Scientist: The surface our binder covers is a helix and the loops on either side of it, on an SMI1/KNR4 family protein from Nocardiopsis. The binder is a 74-residue minibinder.

Target: MIIMDELDRVRFGPTGEAPSVMVRMDVNPLSDAGEYACRLRRVLTSVIAIGSFQGFECEHFDHSSLPGWFLTSFCDTEPVEGSADDLVLQGCENYYRHRQGDIWGVHEWISLFDPEDRRWSWWDVVGSDGGGVSVFVDTRGEPVVPFEELWWMLYATGARSVSGPVLATSDDWEAGKRLR

Starting binder: RRRFEYVVLDEDDPEEAAILANADGMPPSEVIARRLRHLQRRYAAGEVDWEEFREKKKALMEQFPAAIREEQAQ

Backbone model:
């Protein structure tokens, strides 16, 4: 199943031949690149699993498997004890600053990961020079697609800034440092 | 000079009053962050229920984007 392949790529990294052309986003994390990537994979694994198990048409997702620290980023979620996270708060502020974006509700955000609506598929996250992180997604040949749910995730996980999107090759991805 | 108009939530709350009384000395986003942390402490202490917490959290967070943009206009 195509979404199970994507979940495996998030959890374990991609196998097989990469798309020849992808889209890259470059993250300047607020934390260590490896730690950022680990946090990012945890969030992405959870949201894909929630939608896959419960159905993306679900009116009220059970979002309890999302990390508590990430849940604090949404306007409509209950706080989890001990989950105050300065990286999340700073990332959200940077999102508002750099993307001119707005607040998010958790169910709205989850619903946008529906493969029928989402115009990108996850490929990988790798280290870049200078302690940065590069995110690669497959847009199936489309140069411009909506990324609003991805932008929120990248920032709220703990980004100072995110640049791109830019077209990238499989060679660009292969040159990155593995963050595991 | 402060231009930001903060949402009014709990006029009788001494901590809210203290935060707002010192608002001129802080960026608007820091004022909102302190109010959110205070609201979270009240919820954890059982002083507000979930419905009241949800409404107030949303009201405060709705001001975050505008607060950040006000700071950038400096």
């Amino acid at each position: 199943m195509i979404i199970m392949d994507e979940l495996d790529r998030v959890r374990f990294g991609p196998t097989g031949e990469a798309p020849s052309v992808m889209v890259r986003m470059d993250v300047n994390p607020l934390s260590d690149a490896g730690e950022y990537a680990c946090r990012l994979r945890r969030v992405l694994t959870s949201v894909i699993a929630i939608g896959s198990f419960q159905g993306f048409e679900c009116e009220h997702f059970d979002h309890s498997s999302l990390p508590g620290w990430f849940l604090t980023s949404f306007c409509d979620t209950e706080p989890v004890e001990g989950s105050a996270d300065d990286l999340v708060l700073q990332g959200c502020e940077n999102y508002y600053r750099h993307r001119q974006g707005d607040i998010w509700g958790v169910h709205e955000w989850i619903s946008l990961f529906d493969p029928e609506d989402r115009r990108w598929s996850w490929w990988d996250v790798v280290g870049s020079d200078g302690g940065g992180v590069s995110v690669f997604v497959d847009t199936r040949g489309e140069p411009v697609v909506p990324f609003e749910e991805l932008w929120w995730m990248l920032y709220a996980t703990g980004a100072r800034s995110v640049s791109g999107p830019v077209l990238a090759t499989s060679d660009d991805w292969e040159a990155g440092k593995r963050l595991r | 000079r402060r231009r930001f108009e903060y949402v009014v939530l709990d006029e009788d709350d001494p901590e809210e009053a203290a935060i707002l009384a010192n608002a001129d000395g802080m960026p608007p986003s820091e004022v909102i962050a302190r109010r959110l942390r205070h609201l979270q402490r009240r919820y954890a202490a059982g002083e507000v229920d979930w419905e009241e917490f949800r409404e107030k959290k949303k009201a405060l967070m709705e001001q975050f984007p505008a607060a950040i943009r006000e700071e950038q206009a400096q």

How do they meet?

Colleague: The binder's second and third helices lie across the target from Phe74 to Ile103. Every structure and outcome here is a computer prediction, with no laboratory measurement behind it. Each candidate carries substitutions in the binder and is compared with the parent sequence, the best design so far.

Scientist: Do lysine 57 to leucine, methionine 61 to leucine and proline 65 to leucine make the association less stable?

Colleague: Yes, far less stable in the prediction, with no reliable bound arrangement. In the parent, Lys57 hydrogen-bonds to the backbone of the target's Phe74 and Thr77, Met61 rests on its Phe74 and Cys75, and Pro65 meets its Tyr96, Asp102 and Ile103. Leucine cannot make lysine's side-chain bonds, which may explain the loss, though any of these substitutions could contribute.

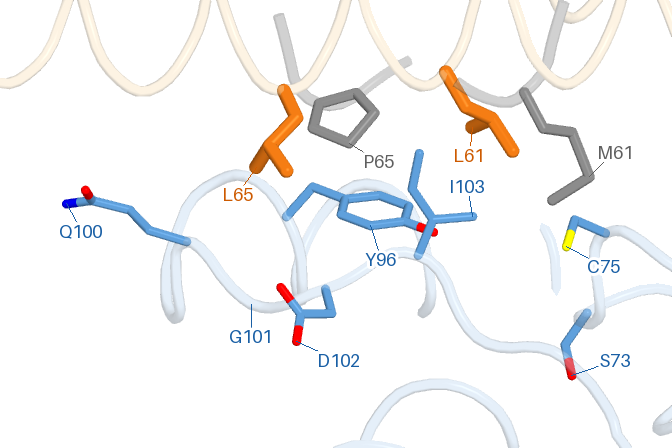
Proline 65 to leucine and methionine 61 to leucine near the target's Cys75, Tyr96 and Ile103, with old side chains gray, new ones orange and target residues blue. Here and below, any dashes link polar atoms that lie close in one sampled model; a bond that most other predictions lack is treated as absent in the text.

Scientist: Would phenylalanine 64 to methionine with proline 65 to isoleucine compromise the binder's hold?

Colleague: Unlikely; the predicted hold tightens greatly, and this becomes the parent sequence. Met64 keeps the target's Glu93 and Tyr96 but leaves Leu89, which the binder's Arg37 now touches. Ile65 has the same partners as proline. Since proline lacks the backbone hydrogen a helix needs, replacing it may steady the third helix, while flexible methionine may fit better against Tyr96.

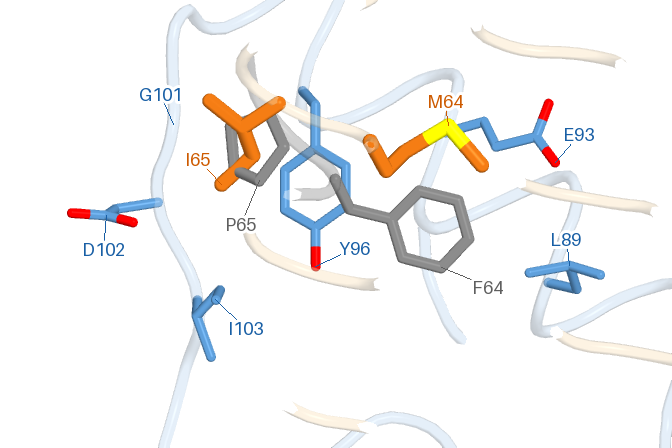
Proline 65 to isoleucine and phenylalanine 64 to methionine beside the target's Glu93, Tyr96 and Ile103.

Scientist: Is a candidate with leucine 36 to phenylalanine, tryptophan 50 to glutamate and isoleucine 68 to methionine stronger or weaker?

Colleague: Much weaker, as predicted, and its placement is uncertain. The parent's Leu36 only grazes the target, but Trp50 covers the target's Asp76 through Pro79, and Ile68 lies against its Glu93, Tyr96 and Arg97. Glutamate at 50 would trade a broad ring for a negative charge beside acidic residues, so it is a plausible cause.

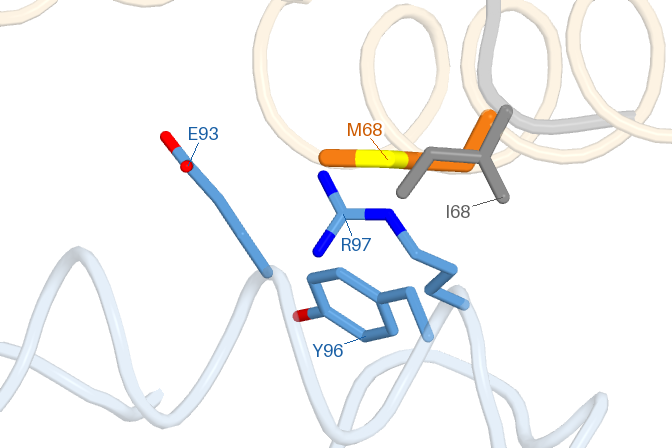
Isoleucine 68 to methionine by the target's Glu93, Tyr96 and Arg97.

Scientist: If built, would arginine 37 to lysine, lysine 57 to arginine and glutamine 72 to glutamate beat the parent?

Colleague: Probably not; they come out about even, so the parent stays. Lys37 preserves the salt bridge, a pairing of opposite charges, with the target's Asp86. Arg57 still bonds to the target's backbone, at Phe74, Cys75 and Thr77 instead of Thr72 and Phe74. Glu72 swaps hydrogen bonds for a salt bridge with the target's Arg97, while the binder's Arg69 loses some bonds. These look like even trades.

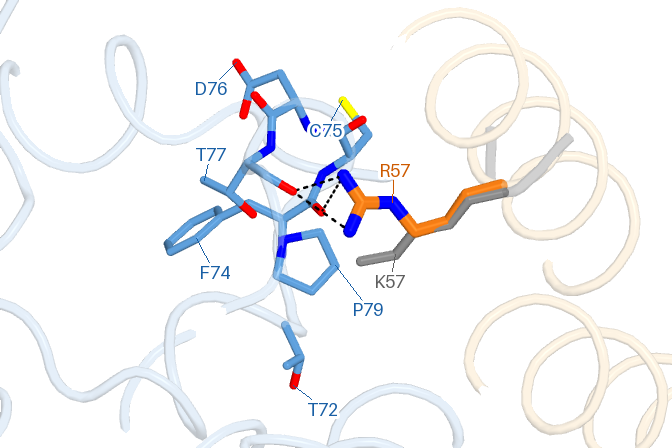
Lysine 57 to arginine near the target's Thr72, Phe74, Cys75 and Thr77.

Scientist: Do glutamine 40 to tyrosine, tryptophan 50 to phenylalanine and lysine 58 to leucine sacrifice binding strength?

Colleague: No, predicted strength improves, giving a new parent sequence. Gln40 only brushed the target's Pro79, whereas Tyr40 lies against Pro79, Ser83 and Ala84 and bonds to the backbone of Thr72. Leu58 settles on the target's Ile103, which lysine scarcely reached. Phe50 covers less than tryptophan but retains the target's Thr77 and Glu78. The fuller packing at 40 and 58 probably outweighs that loss.

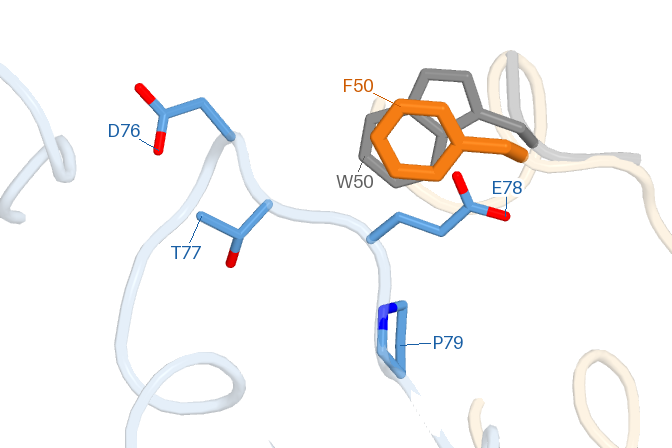
Tryptophan 50 to phenylalanine along the target's Asp76, Thr77, Glu78 and Pro79.

Scientist: With isoleucine 65 to glutamate, arginine 69 to leucine and glutamine 72 to glutamate, would binding suffer?

Colleague: Yes, severely in the prediction, which finds no dependable placement. Glu65 would bring a negative charge against the target's Tyr96, Asp102 and Ile103, where isoleucine supplies a nonpolar surface. Leu69 cannot reproduce arginine's bonds to the backbone of the target's Tyr96, Gln100 and Gly101. Glu72 was tolerated earlier, so the other two seem likelier causes.

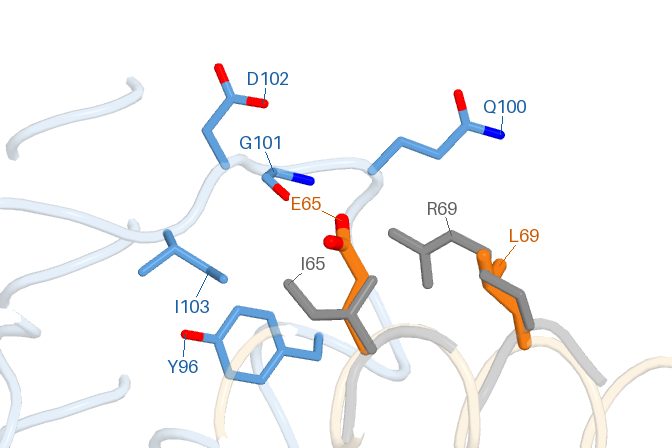
Isoleucine 65 to glutamate and arginine 69 to leucine near the target's Tyr96, Gln100, Asp102 and Ile103.

Scientist: Do phenylalanine 50 to isoleucine and lysine 57 to glutamate destabilize the association?

Colleague: Yes, the modelled association is far less stable, with no convincing bound structure. Isoleucine removes the flat ring lying on the target's Thr77 and Glu78. Glutamate cannot donate lysine's hydrogen bonds to the backbone of the target's Thr72 and Phe74, and its charge suits this acidic loop poorly. Either could be responsible.

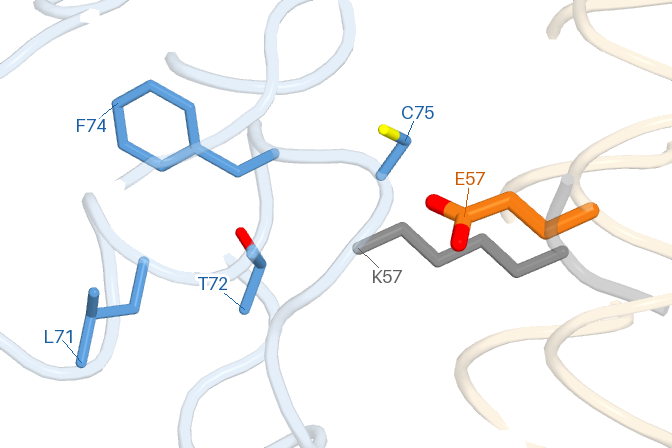
Lysine 57 to glutamate beside the target's Thr72, Phe74 and Cys75.

Scientist: Would phenylalanine 53 to arginine, arginine 69 to glutamine and glutamine 72 to asparagine compromise the hold?

Colleague: Yes, the predicted hold loosens greatly. Arg53 gains a salt bridge with the target's Glu78 but abandons Pro79, which the binder's Tyr40 also leaves. Gln69 makes no lasting contact, and the shorter Asn72 hardly reaches the target's Arg97. A new charge pair apparently cannot repay losses at both ends of the interface.

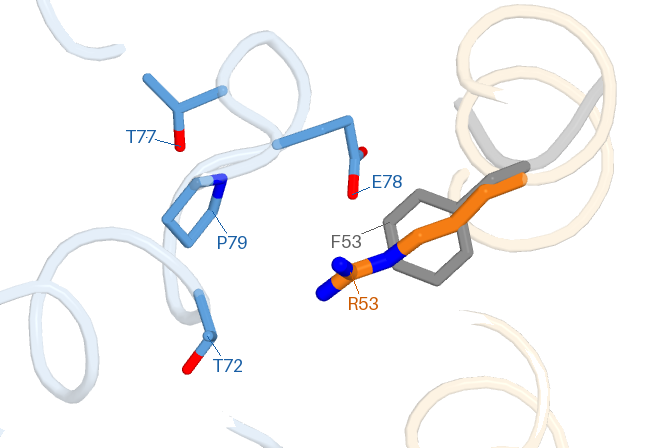
Phenylalanine 53 to arginine by the target's Glu78 and Pro79.

Scientist: Stronger or weaker with arginine 37 to lysine, alanine 44 to valine and leucine 58 to phenylalanine?

Colleague: Neither; it is predicted to be about level, and the parent stays. Lys37 keeps the bridge to the target's Asp86 and touches Leu89. Phe58 adds the target's Cys75 to Ile103, while Val44 only skims the Gly82 that alanine rested on. Charge and nonpolar character are conserved, which may be why little changes.

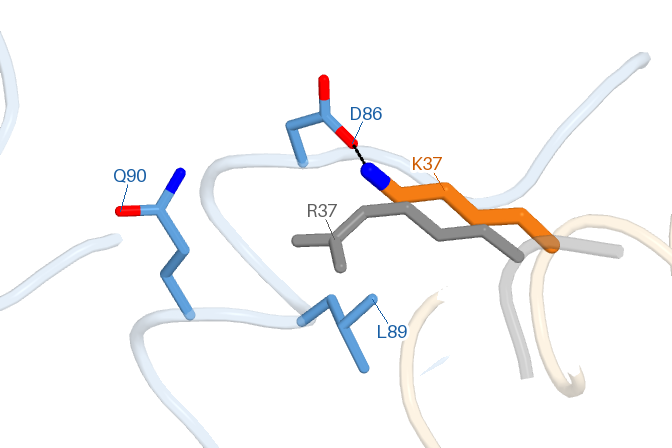
Arginine 37 to lysine near the target's Asp86 and Leu89.

Scientist: Would a candidate with methionine 64 to phenylalanine and arginine 69 to lysine beat the parent?

Colleague: Probably not; it is expected to fall far short. Phe64 touches the target's Glu93 and Tyr96 just as methionine does, but the binder's Ile68 loses Tyr96 and its Glu71 loses a salt bridge to Arg97. Lys69 stays positive yet forfeits arginine's backbone bonds. The rigid ring may disturb its neighbours, or arginine's branched tip may matter beyond its charge.

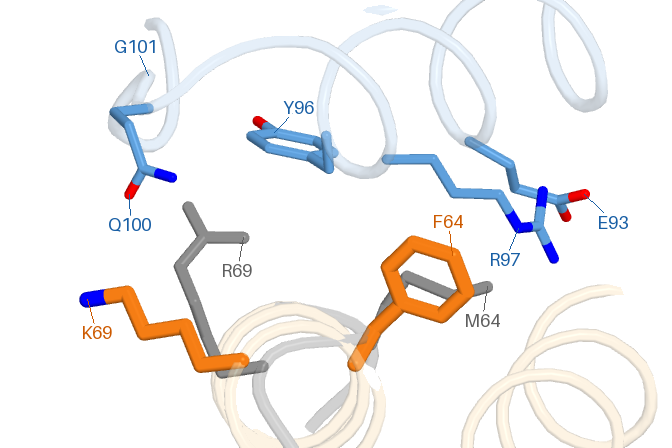
Methionine 64 to phenylalanine and arginine 69 to lysine by the target's Glu93, Tyr96 and Gln100.

Scientist: Do arginine 34 to glutamate, phenylalanine 53 to tyrosine and arginine 54 to lysine cost binding strength?

Colleague: No, computed strength improves, and this becomes the parent sequence. Position 34 has no stable contact before or after. Tyr53 stays on the target's Pro79, and Lys54 on its Asp76. Elsewhere, the binder's Arg37 regains the target's Leu89 and Tyr40 leaves Thr72. These contacts do not explain the gain.

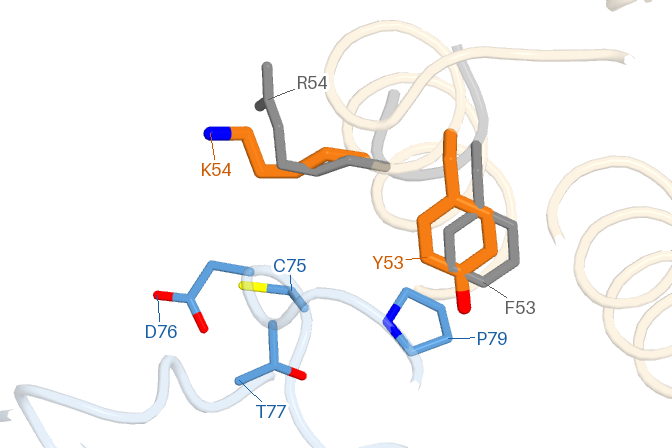
Phenylalanine 53 to tyrosine and arginine 54 to lysine near the target's Asp76 and Pro79.

Scientist: Would binding suffer from tyrosine 53 to phenylalanine, lysine 54 to valine and isoleucine 65 to valine?

Colleague: Yes, predicted binding suffers. Phe53 still covers the target's Pro79 and adds Glu78. Val54 touches the target's Asp76 but offers it no positive charge, and the smaller Val65 loses the target's Asp102. Poorer charge matching and thinner packing could both contribute.

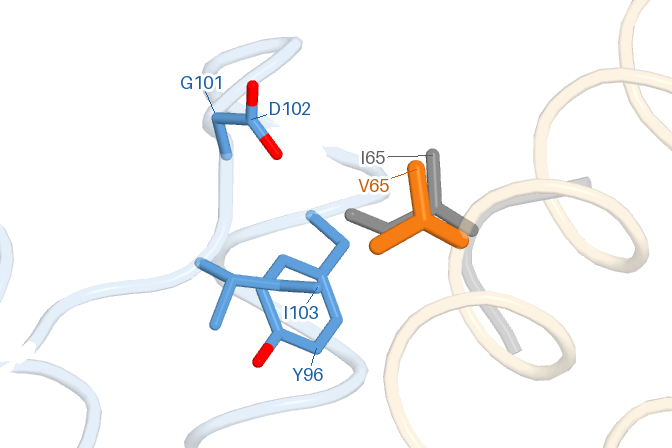
Isoleucine 65 to valine beside the target's Tyr96, Asp102 and Ile103.

Scientist: Do alanine 33 to isoleucine and glutamine 72 to glutamate make the association less stable?

Colleague: Yes, it is computed to be less stable. Despite its bulk, Ile33 only brushes the target's Leu89 and Glu93, as alanine does, and the binder's Arg37 slips off Leu89. Glu72 gives up glutamine's bond to the backbone of the target's Arg97, this time without forming a salt bridge. That uncompensated loss may matter.

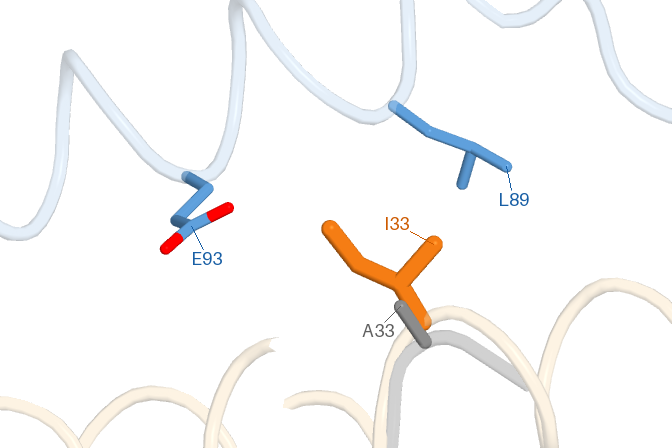
Alanine 33 to isoleucine near the target's Leu89 and Glu93.

Scientist: Would tyrosine 40 to arginine, tyrosine 43 to phenylalanine and isoleucine 65 to valine compromise the hold?

Colleague: Yes, the modelled hold weakens. In this parent, Tyr40 bonds to the backbone of the target's Val80, Gly82, Ser83 and Ala84, whereas Arg40 merely touches Pro79. Phe43 keeps its packing but lacks the hydroxyl that bonds to the target's Glu78, and Val65 again loses Asp102. The tyrosines seem useful for their hydroxyls as well as their rings.

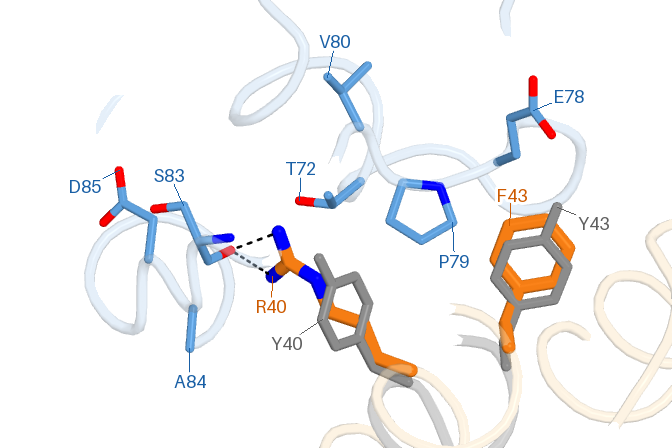
Tyrosine 40 to arginine and tyrosine 43 to phenylalanine by the target's Glu78, Pro79, Val80 and Ala84.

Scientist: Is the binder stronger or weaker with tyrosine 40 to serine, lysine 57 to tryptophan and arginine 69 to serine?

Colleague: Far weaker by prediction, with no trustworthy placement. All three original side chains bond to the target's backbone. Serine is probably too short to reach from 40 or 69, and tryptophan puts an uncharged, bulky ring where lysine meets the target's Thr72 and Phe74.

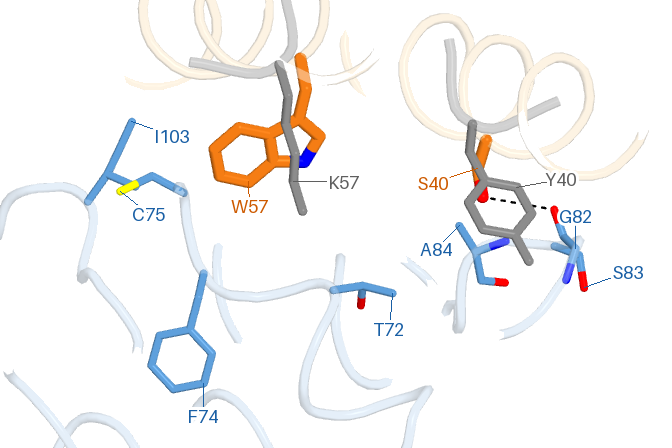
Tyrosine 40 to serine and lysine 57 to tryptophan near the target's Thr72, Phe74, Ser83 and Ala84.

Scientist: If built, would arginine 37 to tyrosine with isoleucine 68 to tryptophan beat the parent?

Colleague: Probably not; the prediction puts it far behind. Tyr37 loses the target's Asp86 and Leu89, and Trp68 keeps the target's Glu93 and Tyr96 but loses Arg97. The binder's Tyr40, Tyr43 and Lys57 also shed contacts, suggesting that the lost charge pair or the added bulk shifts the whole binder.

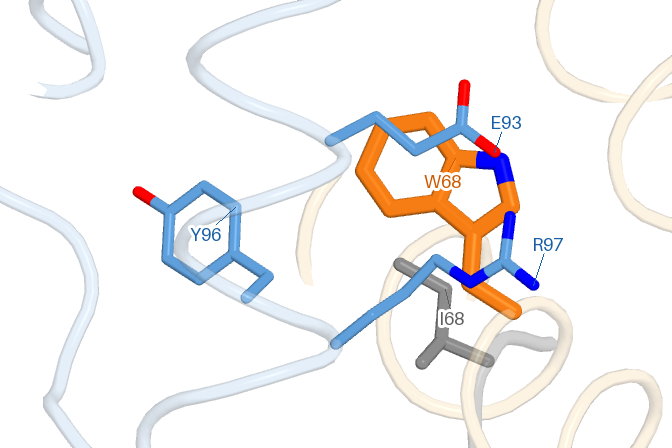
Isoleucine 68 to tryptophan against the target's Glu93, Tyr96 and Arg97.

Scientist: Do glutamate 11 to proline and glutamine 72 to glutamate sacrifice binding strength?

Colleague: No, predicted strength is about preserved, and the parent stays. Position 11, in a binder loop, makes no persistent contact either way. Glu72 exchanges the backbone bond to the target's Arg97 for a salt bridge with it, seemingly an even trade.

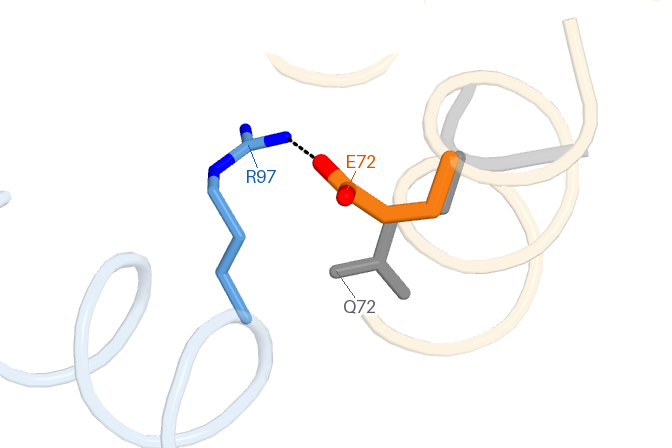
Glutamine 72 to glutamate beside the target's Arg97.

Scientist: Which design comes out best overall?

Colleague: The current parent, predicted to bind far better than the start, with a confidently modelled interface. It carries Glu34, Tyr40, Phe50, Tyr53, Lys54, Leu58, Met64 and Ile65.

Final binder: RRRFEYVVLDEDDPEEAAILANADGMPPSEVIAERLRHLYRRYAAGEVDFEEYKEKKLALMEQMIAAIREEQAQ

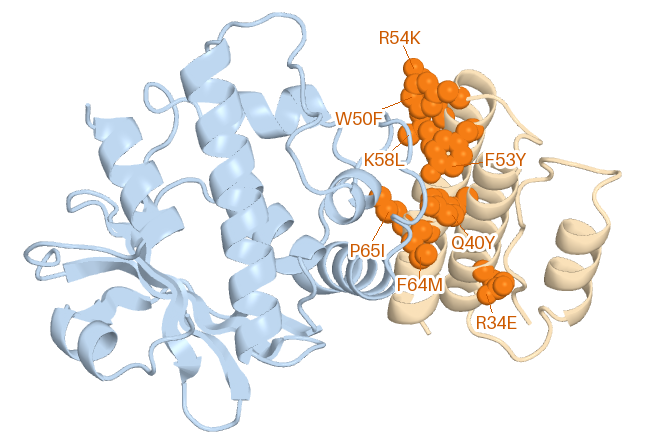
The whole final complex, with the target pale blue, the binder pale orange and side chains that differ from the start as orange spheres.

Scientist: What does this target want from a binder?

Colleague: Substitutions came in groups, so individual roles are inferred. Against the target's loop around Glu78 and Pro79, the predictions favor aromatic rings at binder positions 40, 43, 50 and 53, with tyrosines at 40 and 43 adding hydrogen bonds. Over the target's Tyr96 and Ile103, they favor nonpolar side chains: leucine or phenylalanine at 58, methionine at 61 and 64, and isoleucine at 65 and 68.

They also favor lysine or arginine at 37 for the target's Asp86 and at 57 for its backbone, lysine at 54 beside its Asp76, and arginine specifically at 69. Position 72 can take glutamine, or glutamate if it pairs with the target's Arg97. The predictions argue against negative charges at 50, 57 and 65, large rings at 64 and 68, and shortening the side chains that reach the target's backbone.